# Mutating a minibinder against an SMI1/KNR4 family protein

The target was an SMI1/KNR4 family protein from Actinomycetes.

Target sequence: MAVHLGDFEDLSERCRGFGGGGMAGFLADERIGALGWPEDVVEQWLYWFAGWSSFQADYGHVDLTSIEWHDELIPSEAFLTMPTGPSDGDLLDENAENAEHRLESRKHLGIPAYWDSHGTWMRRPLLIDRAALYPAGNGLQVIEGRTRVGILRGLVQRGRSVAPEHAAWVAQTR

Starting binder sequence: SKFEKLLQLAHDINTLIDSNREGADDRLIEYIKEFLSVFKSADEETKKKFKKMAPEFLARLKKLM

Here is the predicted structure of the unmutated complex.
Amino acid sequence: MAVHLGDFEDLSERCRGFGGGGMAGFLADERIGALGWPEDVVEQWLYWFAGWSSFQADYGHVDLTSIEWHDELIPSEAFLTMPTGPSDGDLLDENAENAEHRLESRKHLGIPAYWDSHGTWMRRPLLIDRAALYPAGNGLQVIEGRTRVGILRGLVQRGRSVAPEHAAWVAQTR
Amino acid sequence: SKFEKLLQLAHDINTLIDSNREGADDRLIEYIKEFLSVFKSADEETKKKFKKMAPEFLARLKKLM
Repeated sequence: MAVHLGDFEDLSERCRGFGGGGMAGFLADERIGALGWPEDVVEQWLYWFAGWSSFQADYGHVDLTSIEWHDELIPSEAFLTMPTGPSDGDLLDENAENAEHRLESRKHLGIPAYWDSHGTWMRRPLLIDRAALYPAGNGLQVIEGRTRVGILRGLVQRGRSVAPEHAAWVAQTR
Repeated sequence: SKFEKLLQLAHDINTLIDSNREGADDRLIEYIKEFLSVFKSADEETKKKFKKMAPEFLARLKKLM
């Protein structure tokens, strides 16, 4: 009955392929439907990354049926020290160092303007309570949104004004 | 095969470039890194085959980098 990230590798690849039905086809899968996850979480993680070896290495042990998602506001301070998956290496630091470049490359999506107006990202990143990992740990970890969290860190490091809290999807064991 | 992997990655990258949703850019960076890793590890025959088949994609990729 347990379902793992790797179980969706073939489905993700087929649905993303030519003539494969895309995200709509992916969501129609009975096992995806049975998870009861927000569509936004399914898209950001399972649809795009189920077959990704780094995600399978970091999260492939997680029984996805044991996870539920909560829409939460997380303080800025928590993101400054929040770990990311071990396979990500220095990705979050790299994104923080290049935060201004990352924002400029996203100008056509309105993202820099949104940061100026609201002090935060438009789309919730995905976090996981580390109690759900093996070996289990404390606090939260960034699954996806490593560029978004990196931008936040970079802006704070440069003394830029940001919102005190930021919306995120948080995975926890049921 | 690595050739088939490169074709799939190129398709995914083009899908992400054409997306107008936040977070596509996050995924785009990861997919480009994966494409480059697979391309670098491919044998010369595979590299030549891909360059002949998809020169426009490689040009597009250079502009993103």

None of these binders was made or assayed, so every structure and binding effect below is a prediction.

## Trial 1

The binder received Q to K at position 8, H to E at position 11 and G to D at position 23. Q8 and G23 had only grazed the target, while H11 had hydrogen-bonded to the backbone of target R16 and rested on G17.

The set was predicted to weaken binding. D23 gained a salt bridge to target R123, but E11 lost the histidine's contacts, and binder E22 and D26 lost bonds to target R123 and R106, respectively. The losses probably outweighed the gain.

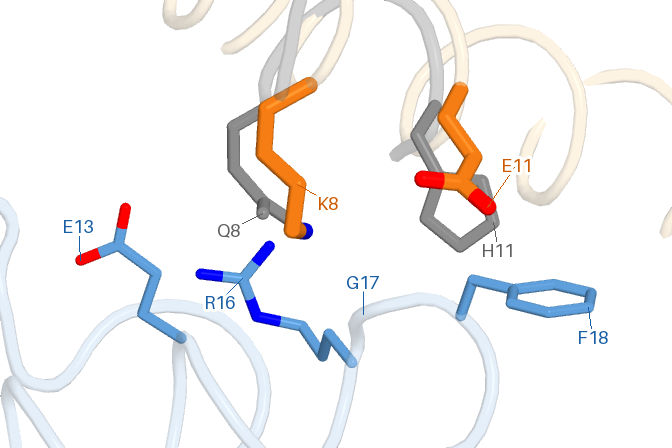
H to E at position 11 and Q to K at position 8 near target E13, R16, G17 and F18, with old side chains gray, new ones orange and target residues blue. In every panel, a dashed line is a polar contact in that particular model; some don't hold up in repeat predictions, and the text doesn't count them.

## Trial 2

L to Y at position 16 was paired with D to E at position 25. L16 had leaned on target W48, and D25 had formed a salt bridge with target R106.

Predicted binding was greatly reduced, and no reliable bound arrangement emerged. Either larger side chain may have fitted poorly.

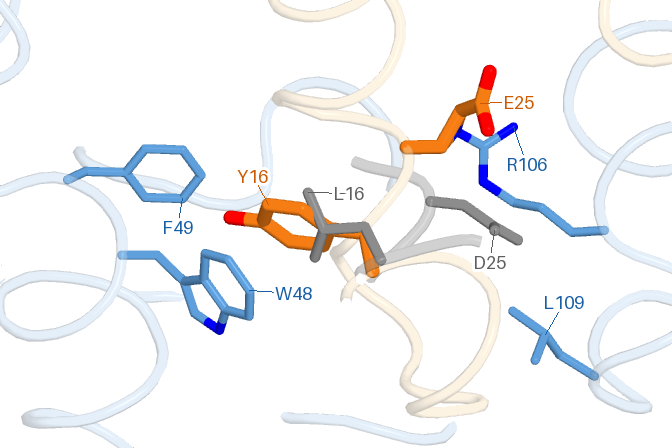
D to E at position 25 and L to Y at position 16, with target W48, F49, R106 and L109.

## Trial 3

Q to N at position 8 and H to Y at position 11 changed the binder residues facing target R16 and G17.

The pair was predicted to be deleterious. Y11 lay against target R16, G17 and F18 but lacked the hydrogen bond to the R16 backbone. Glutamate had also lost that bond, suggesting that it mattered more than extra packing.

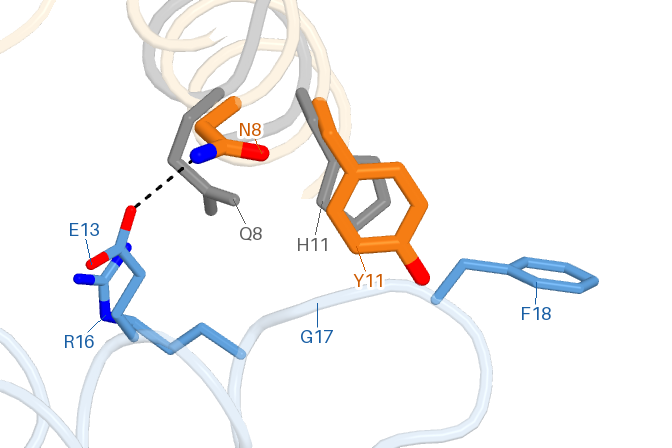
H to Y at position 11 and Q to N at position 8, with target E13, R16, G17 and F18.

## Trial 4

Q to N at position 8 was tried alone. The glutamine had brushed target E13, R16 and G17.

Predicted binding was essentially unchanged, and the parent sequence stayed. N8 made similarly faint contact, which pointed to Y11 as the likely problem in trial 3.

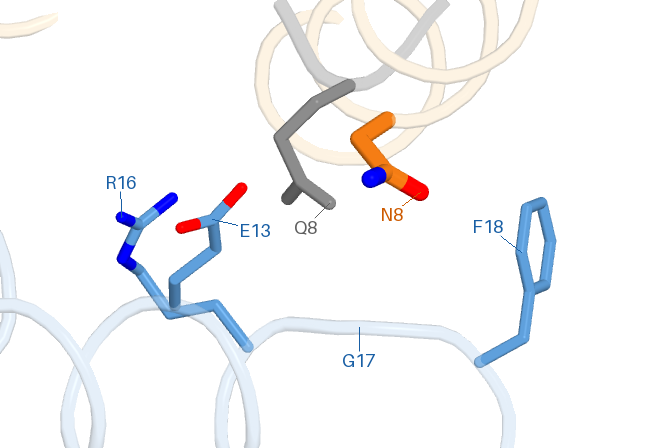
Q to N at position 8, with target E13, R16, G17 and F18.

## Trial 5

This trial combined L to I at position 16, G to D at position 23 and R to E at position 27. L16 had touched target W48, G23 had made little contact, and R27 had lain across target W48 and F49, near the like-charged R123.

The combination was predicted to be neutral and was not kept. I16 and E27 preserved the packing, and D23 and E27 formed salt bridges with target R148 and R123, respectively. However, binder E22 lost its hydrogen bonds to target M122 and R123, which may have cancelled the benefit.

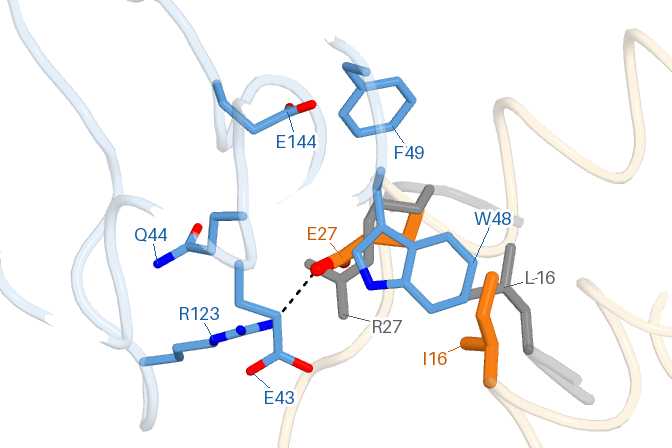
R to E at position 27 and L to I at position 16, with target W48, F49 and R123.

## Trial 6

D to N at position 26 altered a residue that had salt-bridged target R106 and R148 and hydrogen-bonded to T147.

The mutation was predicted to weaken binding. N26 held on to target T147 but lost the salt bridges. Because asparagine is nearly the same shape as aspartate, the missing charge in this arginine-rich patch was the likely cause.

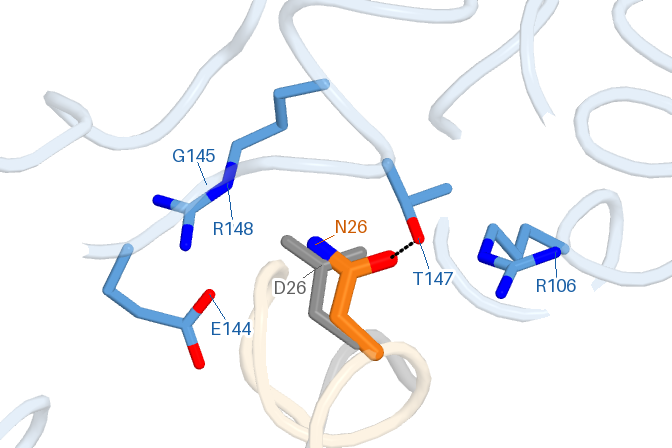
D to N at position 26, with target R106, T147 and R148.

## Trial 7

The mutations were H to Y at position 11, T to R at position 15 and R to V at position 21. H11 had bonded to target R16, T15 had touched target W48, and R21 had paired with target E43.

Predicted binding was reduced, and the binder's placement became uncertain. Y11 was already suspect, and valine could not replace a salt bridge, but the individual effects could not be separated.

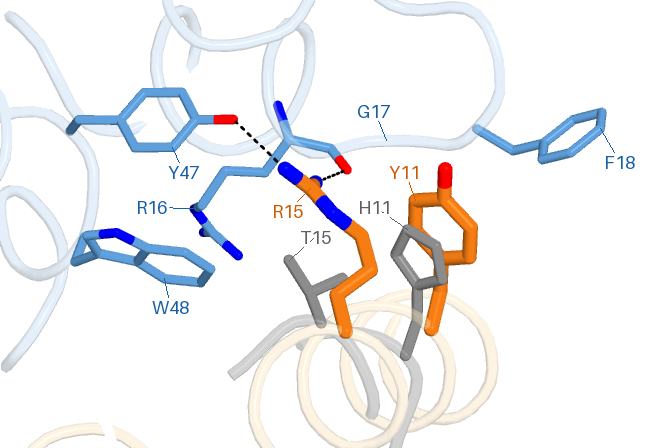
H to Y at position 11 and T to R at position 15, with target R16, G17, F18, Y47 and W48.

## Trial 8

Q to E at position 8 came with N to V at position 20. Both original residues had been peripheral, Q8 beside target E13, R16 and G17, and N20 beside target L109.

Together they were predicted to be deleterious. The modelled complex was too uncertain to interpret, and the faint original contacts did not explain the result.

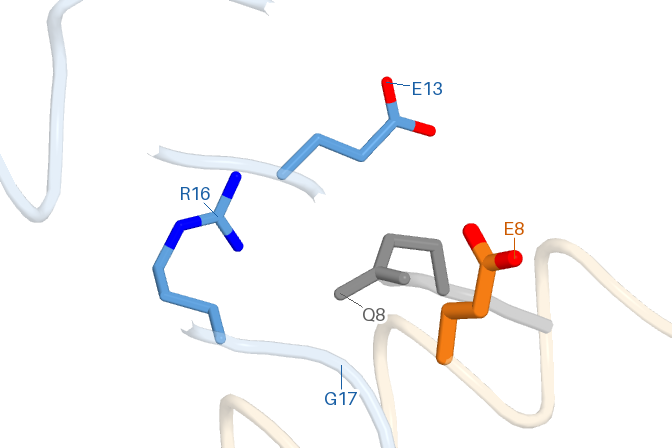
Q to E at position 8, with target E13, R16 and G17.

## Trial 9

The binder took D to M at position 12, N to I at position 20 and R to W at position 21. D12 had salt-bridged target R16 and touched W48, N20 had skimmed target L109, and R21 had paired with target E43.

Predicted binding was sharply reduced, with no dependable docking geometry. Replacing charged partners with hydrophobic side chains plausibly contributed.

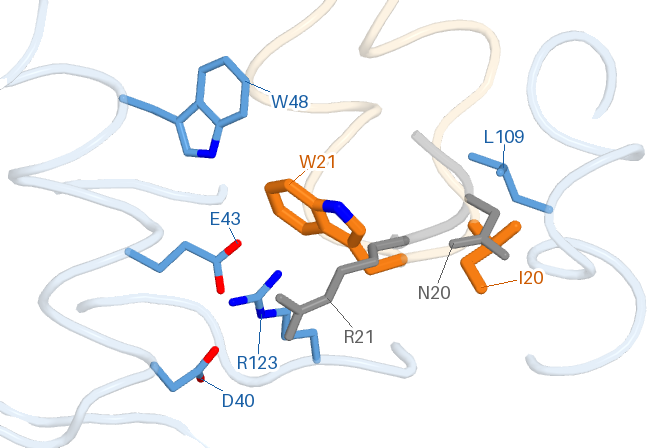
R to W at position 21 and N to I at position 20, with target D40, E43, W48, L109 and R123.

## Trial 10

Q to I at position 8, D to L at position 26 and E to D at position 30 came together. Q8 had made little contact, D26 had paired with target R106 and R148, and E30 had engaged target F49 and R146.

The set was predicted to be strongly deleterious, and its contacts could not be assigned reliably. Given trial 6, losing the charge at position 26 was probably part of the reason.

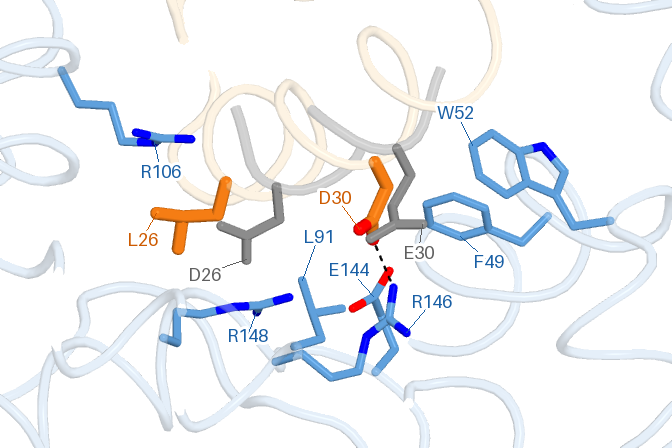
D to L at position 26 and E to D at position 30, with target F49, R106, R146 and R148.

## Trial 11

This trial introduced Q to K at position 8, E to H at position 30 and Y to L at position 31. Q8 had been marginal, E30 had reached target F49 and R146, and Y31 had nestled among target W48, F49 and W52, hydrogen-bonding to the W48 backbone.

These mutations were predicted to weaken binding severely, leaving the binding mode unresolved. Leucine lacks tyrosine's ring and hydroxyl, making position 31 a reasonable but unproven suspect.

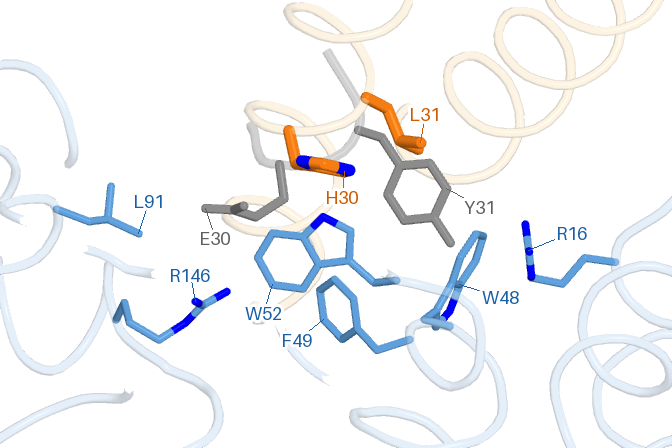
E to H at position 30 and Y to L at position 31, with target W48, F49, W52 and R146.

## Trial 12

E to M at position 30 was combined with R to Y at position 60 and K to H at position 63. E30 had touched target F49 and salt-bridged R146, while the other two had made no consistent contact.

Predicted binding was improved, and this became the parent sequence. M30 settled against target F49, W52 and L91, the H63 backbone hydrogen-bonded to target H101, and Y60 stayed unengaged. Binder I29 also met target R102, while binder D26 lost its bridge to target R106 but gained contacts with G145 and the T147 backbone. Methionine probably suited the hydrophobic patch, although its contribution was not isolated.

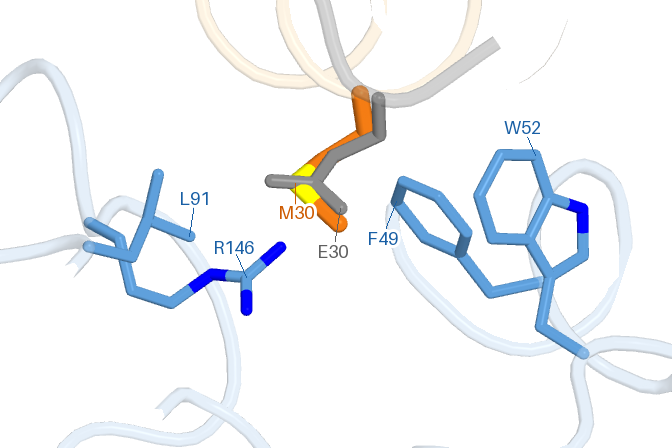
E to M at position 30, with target F49, W52, L91 and R146.

## Trial 13

The parent sequence received N to G at position 20, R to K at position 27 and H to K at position 63. N20 had lacked a stable partner, and H63 had bonded to target H101. R27 had lain on target Q44, W48 and F49, close to R123 and R148.

The set was predicted to be neutral and was dropped. K27 gained a salt bridge to target E144 and a hydrogen bond to the Q44 backbone, but remained near the positive R148. K63 lost the bond to target H101, so gains and losses may have balanced.

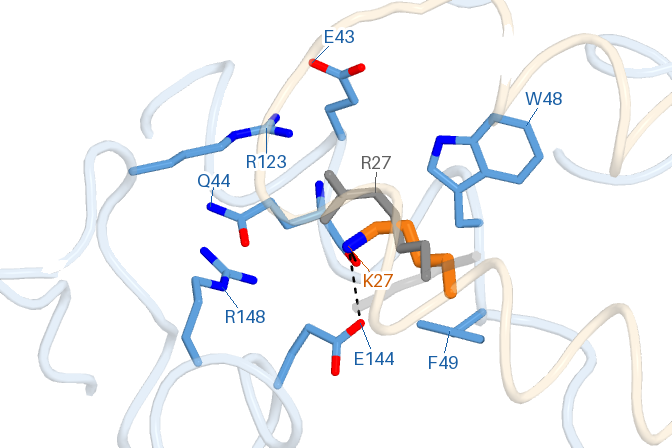
R to K at position 27, with target Q44, W48, F49, E144 and R148.

## Trial 14

D to E at position 12 lengthened a side chain that had salt-bridged target R16 and pressed against W48.

This single mutation was predicted to be strongly deleterious. E12 kept the salt bridge but lost contact with target W48. With the charge preserved, the result suggested that the site depended on aspartate's short reach.

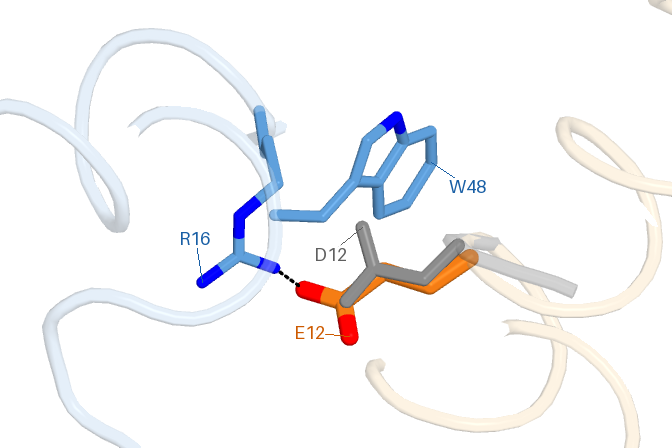
D to E at position 12, with target R16 and W48.

## Trial 15

R to P at position 27 replaced the arginine lying on target Q44, W48 and F49, near R123 and R148.

The mutation was predicted to strengthen binding and was carried forward. P27 kept the aromatic contacts without the charge repulsion, while binder H11 regained target G17 and binder E34 lost target W52. Relieving repulsion may not have been the whole explanation, since the set containing E27 had been neutral. Proline is often well accommodated in a helix's first turn, and it may have steadied the start of helix 2.

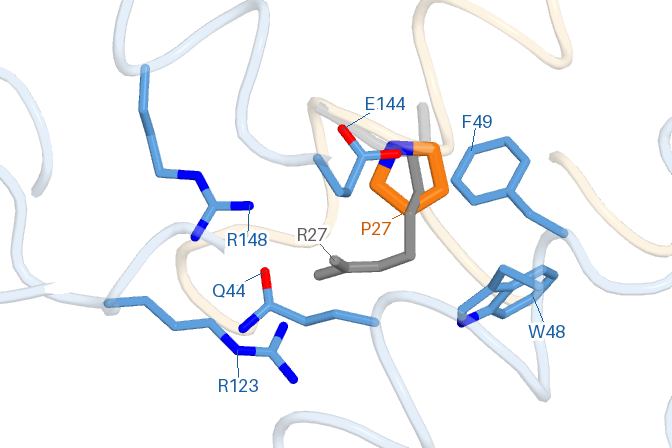
R to P at position 27, with target Q44, W48, F49, R123 and R148.

## Trial 16

F to Y at position 3, in helix 1, was paired with K to P at position 52, in helix 3. Neither original residue had consistently touched the target.

The pair was predicted to be beneficial and was kept. Neither new residue engaged the target either. Elsewhere, binder Q8 and Y31 gained contacts with target R16, and binder M30 reached target F55. Binder D26 lost its salt bridge to target R148 and its packing against G145 and T147. A shift in the binder's fold or seating was possible, but the contacts did not establish a cause.

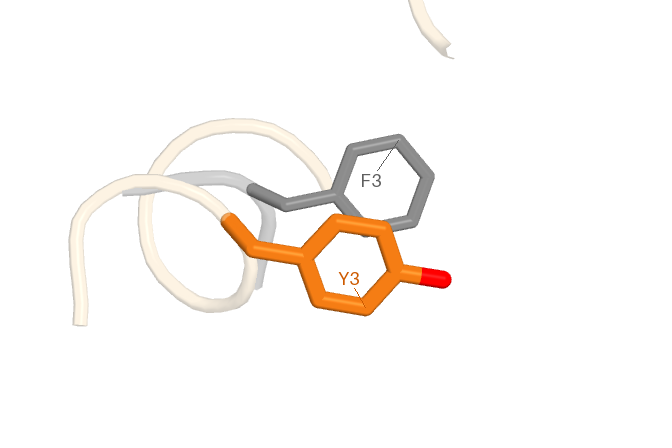
F to Y at position 3, with the old binder laid onto the new pose and no target residue close enough to draw.

## What the predictions favored

The best design came from trial 16, and its predicted binding was greatly improved over the start. It carried Y3, P27, M30, P52, Y60 and H63.

Final binder sequence: SKYEKLLQLAHDINTLIDSNREGADDPLIMYIKEFLSVFKSADEETKKKFKPMAPEFLAYLKHLM

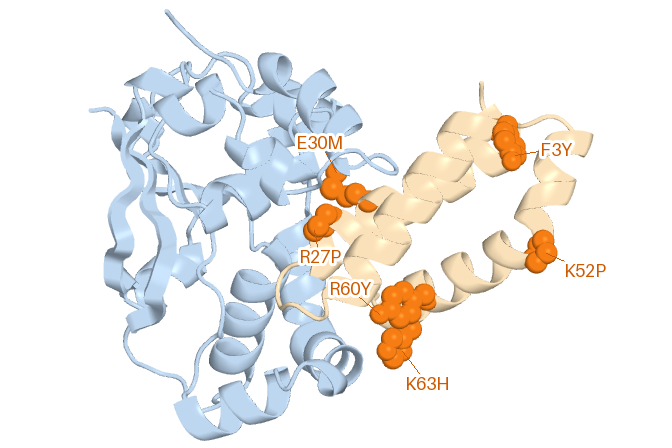
The final complex, with the target pale blue, the binder pale orange and side chains that differ from the start as orange spheres.

The predictions favored covering target W48, F49 and W52 with largely nonpolar side chains. Binder T15, L16, P27, M30 and Y31 did this, with tyrosine adding hydrogen bonds. Of the retained mutations, only proline at position 27 was shown to help on its own.

Around that patch, they favored closely fitted polar groups: histidine at binder position 11 for the target R16 backbone, and aspartate at position 12 for its side chain. Binder R21 paired with target D40 and E43, binder E22 bonded to the backbone of target M122 and R123, and binder D25 paired with target R106. Aspartate was preferred to asparagine at position 26 in the starting design, although it ended up hydrogen-bonding to target R146 and T147 without its original salt bridges.

The clearest things to avoid were lengthening binder D12 and neutralizing D26, followed by replacing H11. Combined mutations also argued, less directly, against enlarging binder L16 or D25, making R21 hydrophobic, or giving up Y31. Adding salt bridges did not improve predicted binding when existing hydrogen bonds were lost along the way.